The binder covered a patch of β-sheet and adjoining loops on a PilZ domain-containing protein from Rhodocyclales, a surface where aromatic and aliphatic side chains lay among glycines and charged residues.

Target sequence: MEHRLYRRRSIAISFRVYDDETGQFIGRIGDISKGGLLVYGPSRLPVDRLYRLRIDLPDDHGNPRSVKLIAKSMWSGRDTNPELFSTGFRLFELEKPDNSAALQALLSRFTVAFDEDDDH

Starting sequence of the 67-residue helical minibinder: MKDGMLNALEDLMEENKAKFTPEQEARFEELRAELLAAIKKDPDDFSRIQKIFIKVRREISKVVLSQ

Computed backbone of the complex, before any changes:
């Protein structure tokens, strides 16, 4: 079971996150759960701000696809890598079917990317 | 990955430490230790760790805003 060697290095190829209302590049996904999202990006974000996030997850053929989630920035700070900031988001309105489906699509794609790197 | 979360707490505490009594500083160090213990126990449980962080930040912010 040597499949776990590559899990951590897949973060650099993870999905891009944008503010859907302004077009601002926020960063790349570092971790995701049923209620939260960790993003690494180039700048510290304001805390306690509600965002409509657009997350790009192209399919295996490179076709553009994206999903949208409602999220609130709960913390943001400098990473150990001094060129990066980490921002933690809490996800909102997940009871709505479109948002739940968006989260499930993202979870599915995030898990497959790590599994293909033999981290499981 | 959890480093940014810990750094955000340190920034909040450092920026406001002139507002804290020694008792409040000791309390905040205990709360920070709770977060560190949660990270050590299961560093992959992002939802739980973030939930604890939000609780800790809220406790500190109550004191900061009351000043």
């Amino acid at each position: 079971m040597e499949h776990r060697l590559y899990r951590r290095r897949s973060i650099a190829i993870s999905f891009r996150v944008y503010d859907d209302e302004t077009g601002q590049f926020i960063g790349r996904i570092g971790d995701i759960s049923k209620g939260g999202l960790l993003v690494y990006g180039p700048s510290r974000l304001p805390v306690d701000r509600l965002y409509r996030l657009r997350i790009d997850l192209p399919d295996d053929h490179g076709n553009p696809r994206s999903v949208k989630l409602i999220a609130k920035s709960m913390w943001s700070g400098r990473d150990t890598n001094p060129e990066l900031f980490s921002t933690g988001f809490r996800l909102f309105e997940l009871e709505k079917p479109d948002n739940s489906a968006a989260l499930q699509a993202l979870l599915s794609r995030f898990t497959v990317a790590f599994d293909e790197d033999d981290d499981h | 990955m959890k480093d940014g979360m810990l750094n955000a707490l340190e920034d909040l505490m450092e920026e406001n430490k002139a507002k804290f009594t020694p008792e409040q500083e000791a309390r905040f160090e205990e709360l920070r230790a709770e977060l560190l213990a949660a990270i050590k126990k299961d560093p992959d449980d992002f939802s739980r760790i973030q939930k604890i962080f939000i609780k800790v930040r809220r406790e500190i912010s109550k004191v900061v805003l009351s000043q």

All structures and effects on binding described here were computed, and none was measured.

Step 1 made G4N in the binder's first helix, which seemed to leave predicted affinity far lower than at the start. G4 had sat lightly against target W75, G77, R78, D79 and S86, and with asparagine there the binder could not be placed reliably. The helix probably ran too close to the sheet to accommodate that side chain.

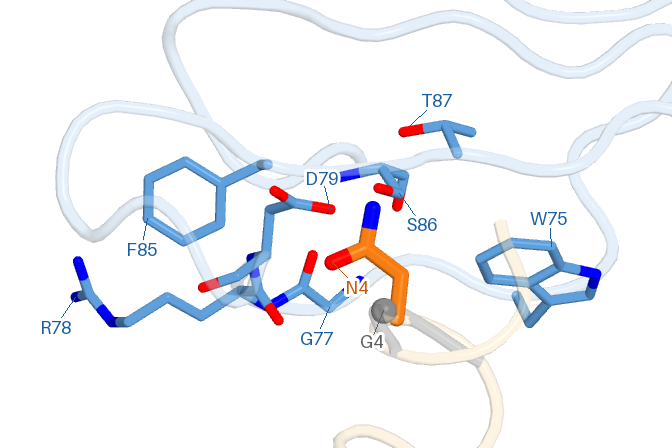
G4N overlaid on the earlier pose near target W75, G77 and S86, with the old side chain gray, the new one orange and target residues blue. Only one of the repeated predictions is pictured each time, with dashes for its possible hydrogen bonds; a bond that most other predictions lack is treated as absent in the text.

Step 2 made N7E in the same helix, and predicted affinity stood far below that of the starting design. N7 had hydrogen-bonded to the backbone of target R78, whereas the variant had no dependable pose. Glutamate is longer, charged and unable to donate a side-chain hydrogen bond, any of which might have mattered.

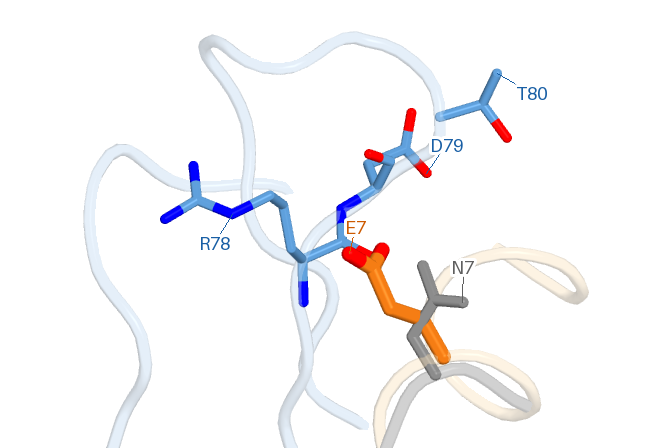
N7E overlaid on the earlier pose, with target R78, D79 and T80.

In step 3, the K2Y variant was modelled as a better binder than the start. In the binder's N-terminal loop, K2 had only grazed target D31, and the tyrosine made no lasting contact. Binder D3 now packed against target D79, although this brought two negative charges together. These contacts did not readily explain the gain. K2Y was carried forward.

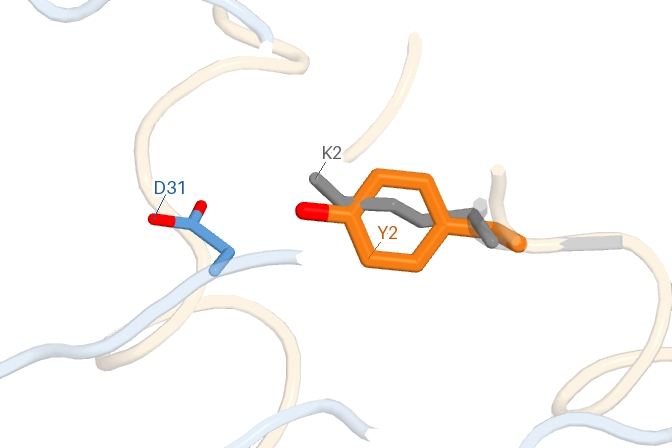
K2Y, shown with target D31.

Step 4 combined N7E with D44N, which appeared to leave predicted affinity lower than that of the best design so far. The pose shifted, with E7 keeping a hydrogen bond to the target R78 backbone and adding a salt bridge to target R44. Binder loop residue 44, which had brushed target D31, now brushed R8 as well. An added salt bridge thus did not ensure an improvement, though neither substitution was tested alone in this background.

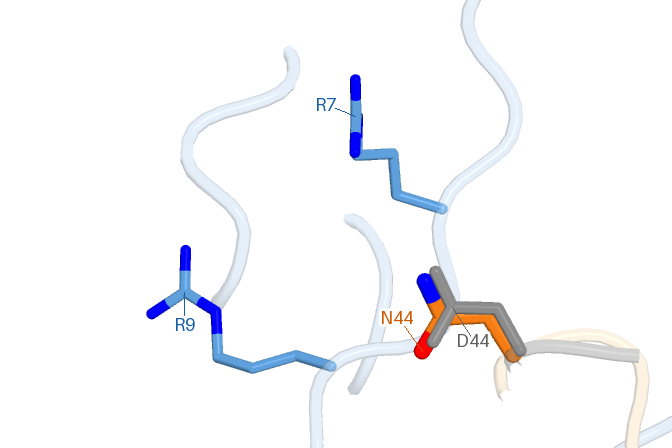
D44N, shown with target R7 and R9.

After F53V in step 5, computed affinity stood far below that of the best design so far. F53, in the binder's third helix, had packed against target W75, and the valine variant found no convincing placement. A short, β-branched side chain probably could not replace the broad contact between two aromatic residues.

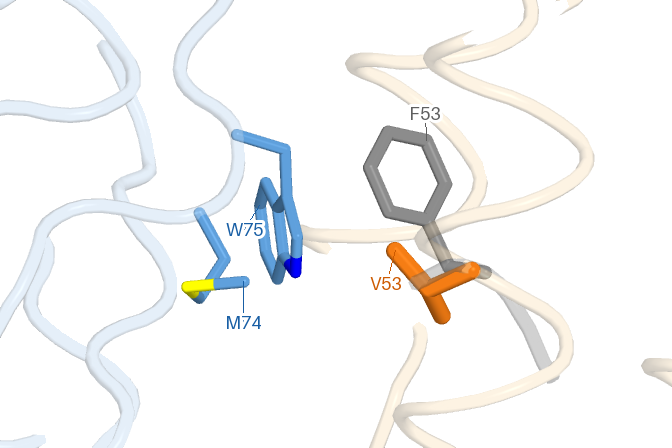
F53V, shown with target M74 and W75.

The M1Y variant of step 6 looked, in prediction, like a worse binder than the best design so far. In that design, the binder's first residue lay against target D31 and L38, while the tyrosine variant instead made a backbone hydrogen bond to target Y40. Flexible methionine may have fitted this surface better than a rigid ring.

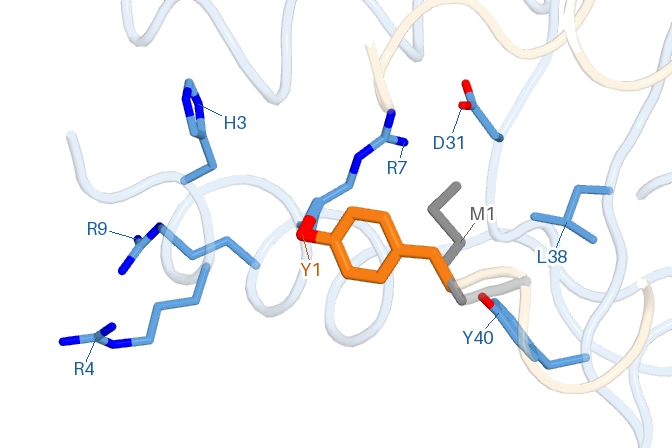
M1Y, shown with target D31, L38 and Y40.

Step 7 made M5Y, which seemed to leave modelled affinity far lower. From the first helix, M5 had rested on target W75, the same tryptophan that binder F53 used. No trustworthy pose emerged with tyrosine, suggesting that a bulkier, polar-tipped ring fitted poorly where methionine could bend around the indole.

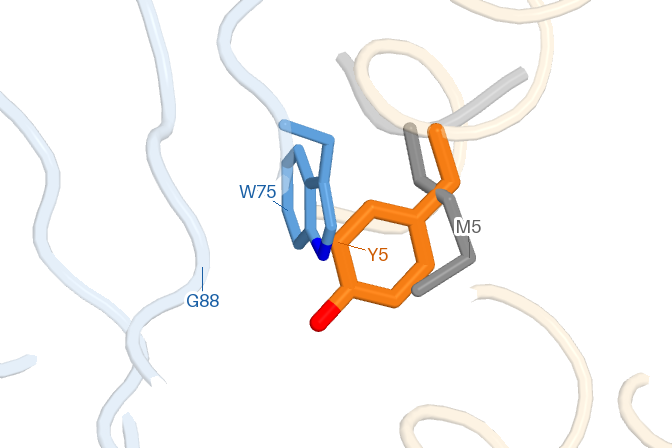
M5Y overlaid on the earlier pose, with target W75 and G88.

Predicted affinity after F46T, step 8, stood far below that of the best design so far. F46, in the binder's third helix, had covered target D31, G36, L37 and L38. A glycine in a strand can leave a shallow hollow for a ring to fill, and threonine was probably too small and polar to do so. The variant could not be positioned with any certainty.

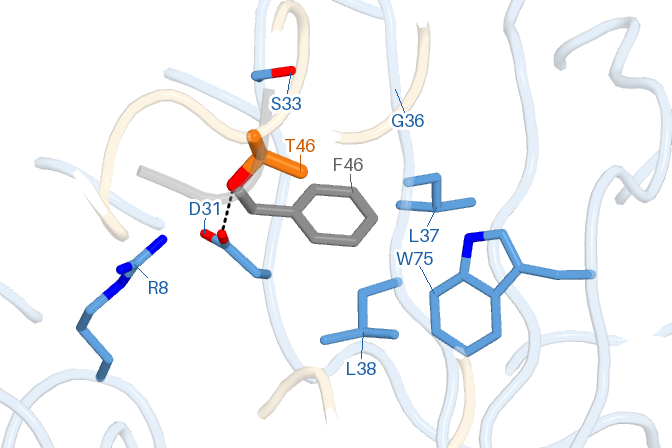
F46T, shown with target D31, G36, L37 and L38.

In step 9, the F46Y variant was predicted to be a far worse binder than the best design so far. Tyrosine kept the ring and added only a hydroxyl, yet it too left the complex poorly defined. The site around target G36 and L38 may have offered that hydroxyl neither room nor a hydrogen-bonding partner.

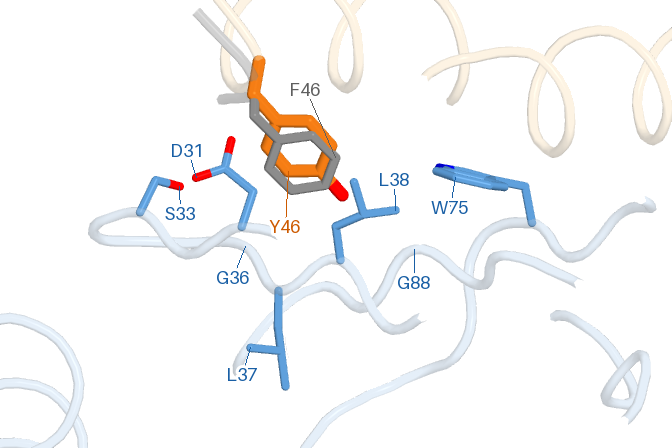
F46Y, shown with target S33, G36, L38 and W75.

Step 10 made N7Y, which appeared to leave computed affinity much lower. It replaced the small amide that had bonded to the target R78 backbone with a large ring, and no reliable pose remained. Together with the glutamate variants, this suggested that binder position 7 suited a compact, neutral polar group.

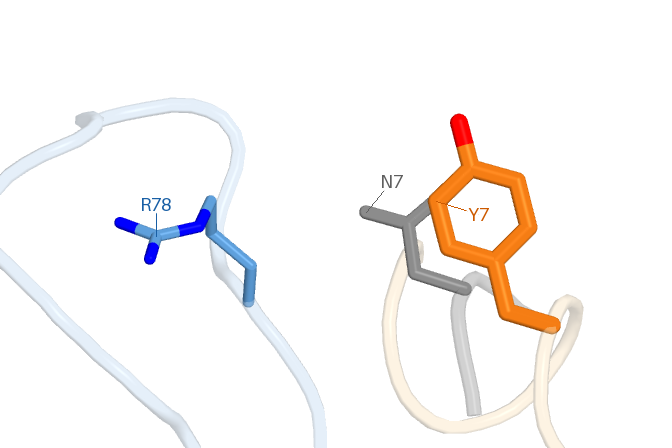
N7Y, shown with target R78.

Step 11 paired D11R with F46N, and expected affinity stood far below that of the best design so far. D11, in the binder's first helix, had formed a salt bridge with target R44, so arginine would have set like charges face to face. Asparagine at 46 removed the ring that covered target G36 and L38. The variant had no clear placement, and either substitution could have been responsible.

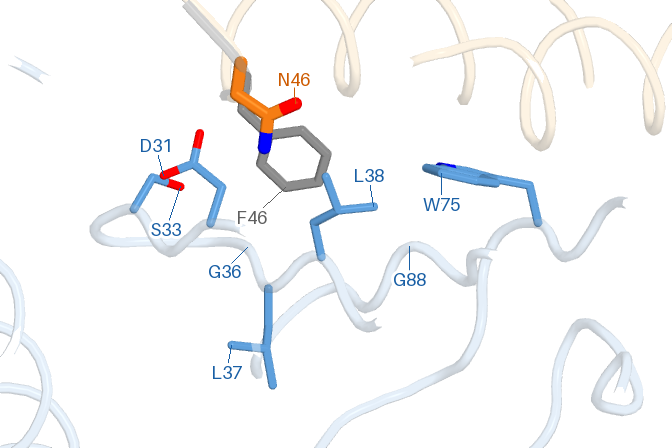
F46N overlaid on the earlier pose, with target D31, G36, L37 and L38.

The variant of step 12, carrying F46W and F53A, was modelled as a much worse binder than the best design so far. Tryptophan may have been too large for the site at target G36, while alanine gave up the ring that had met target W75. The bound arrangement was uncertain, and the two effects could not be separated.

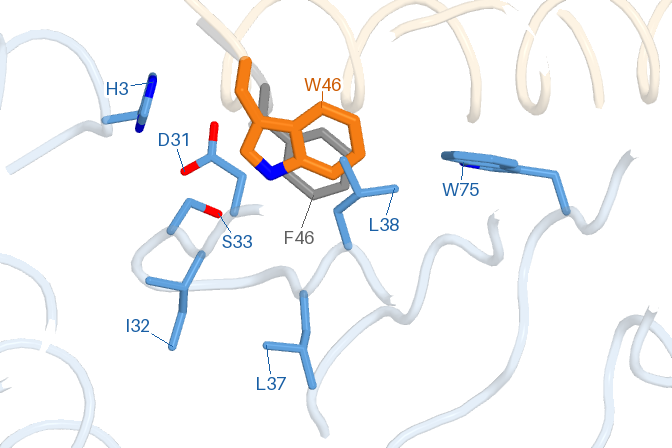
F46W, shown with target D31, L37, L38 and W75.

Step 13 made D44E and S47G, which together seemed to leave predicted affinity higher. Binder residue 44 went from a glancing contact with target D31 to glancing contacts with R8 and D31. Residue 47, in the third helix, skimmed target S33 both before and after. Such faint contacts did not explain the gain or show which substitution produced it. Both were carried forward alongside K2Y.

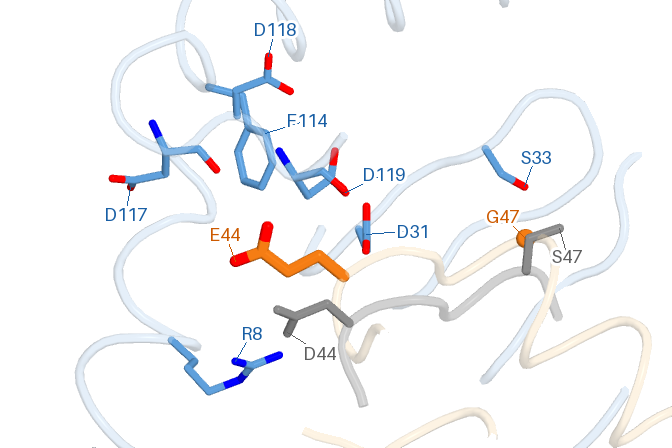
D44E and S47G, shown with target R8, D31 and S33.

Step 14 applied F53V to this updated design, and modelled affinity stood far below that of its parent. As in step 5, exchanging the ring that lay on target W75 left no dependable pose. The changes at binder positions 44 and 47 apparently did not compensate.

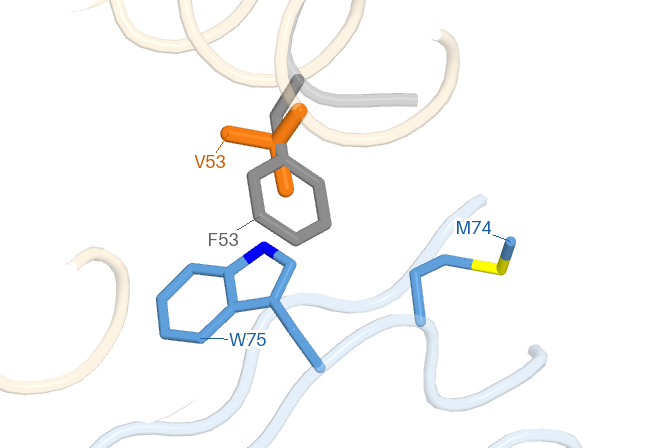
F53V, with target M74 and W75 alongside.

In step 15, the variant with A8R and D42A looked, by computation, like a far worse binder than the best design so far. A8, in the first helix, had lain just within reach of target W75 and S76, whereas binder loop residue D42 had no persistent contact. The variant could not be placed securely. Crowding by arginine was a plausible cause, but an effect of D42A on the loop could not be excluded.

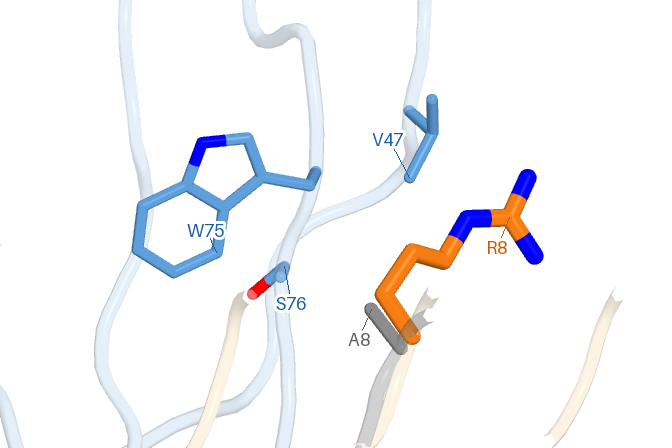
A8R overlaid on the earlier pose, with target V47, W75 and S76.

Step 16 made D45P, which appeared to leave predicted affinity higher. Neither aspartate nor proline at this loop position held a steady contact with the target, and binder Q50 lost its packing against target G88, so the contacts did not account for the result. Proline may have stiffened the turn into the third helix, immediately before F46. D45P was carried forward.

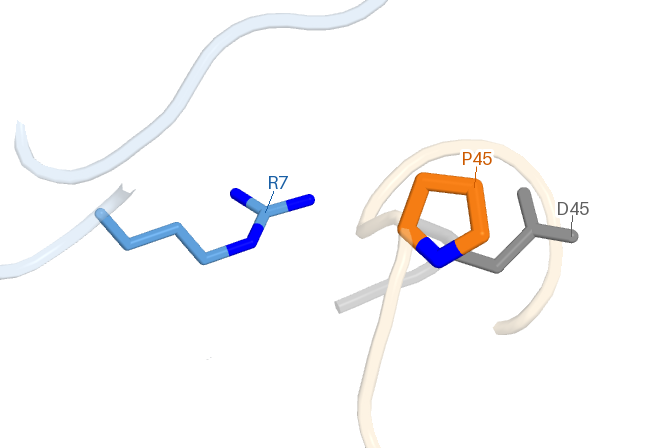
D45P, shown with target R7.

Step 17 made F53V in the proline-containing design, and computed affinity stood far below that of the best design so far. This time a pose was retained and valine still packed against target W75. However, binder F46 lost its own contact with W75, and binder R57 lost its salt bridge to target D48. The smaller side chain may have supported the third helix less well.

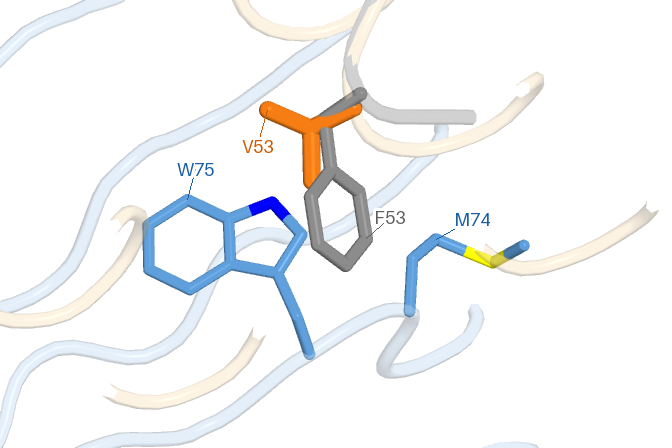
F53V, drawn with target M74 and W75.

The variant of step 18, with E44D and F53V, was predicted to be a far worse binder than the best design so far. E44 had no stable contact in that design, and the restored aspartate grazed target D31. V53 again met target W75, while binder A8 gained packing on W75 and binder Q50 on target G88. These additions did not rescue the variant. Since F53V alone had caused a large drop in step 17, it was the likely cause here too.

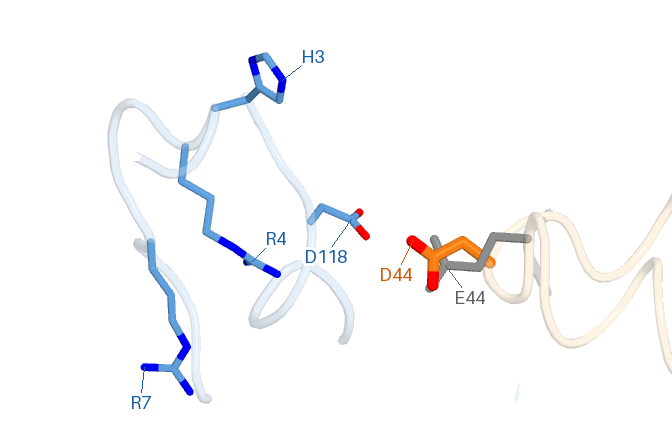
E44D, shown with target H3, R4, R7 and D118.

The best design overall came from step 16 and carried K2Y, D44E, D45P and S47G. It was predicted to bind far better than the start, with a confidently modelled interface.

Final sequence: MYDGMLNALEDLMEENKAKFTPEQEARFEELRAELLAAIKKDPEPFGRIQKIFIKVRREISKVVLSQ

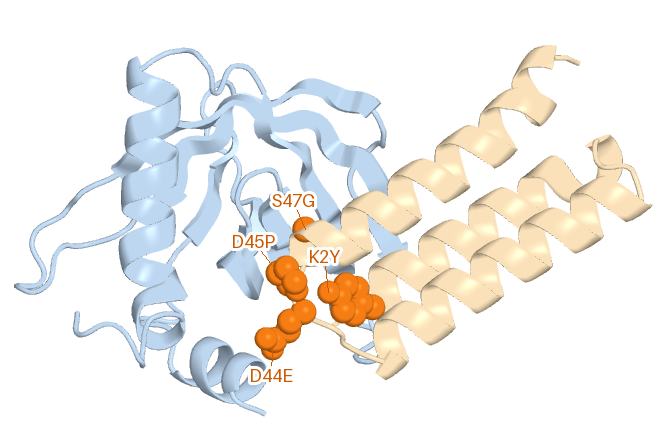
The whole final complex, with the target pale blue, the binder pale orange and side chains that differ from the start as orange spheres.

The predictions favored a binder that gathered nonpolar side chains around target W75, with methionine at 5 and phenylalanine at both 46 and 53. F46 also covered target D31, G36, L37 and L38, flanked by binder M1 on D31 and L38, while binder I54 lay on target M74. Where the first helix approached the sheet, they favored glycine at 4, asparagine at 7 for the target R78 backbone and, less certainly, a small residue at 8.

Polar contacts completed the modelled interface, although none was tested by a single substitution. Binder D3 hydrogen-bonded to target T80 and binder Q50 to target W75 and the F89 backbone, while binder D11 and R57 formed salt bridges with target R44 and D48, respectively. The predicted gains came at positions with little or no target contact, including a proline just before the third helix. The changes to avoid were tyrosine at 1 or 5, asparagine at 4, longer side chains at 7, a smaller residue at 53, and any of the tested replacements for F46, even one that added only a hydroxyl.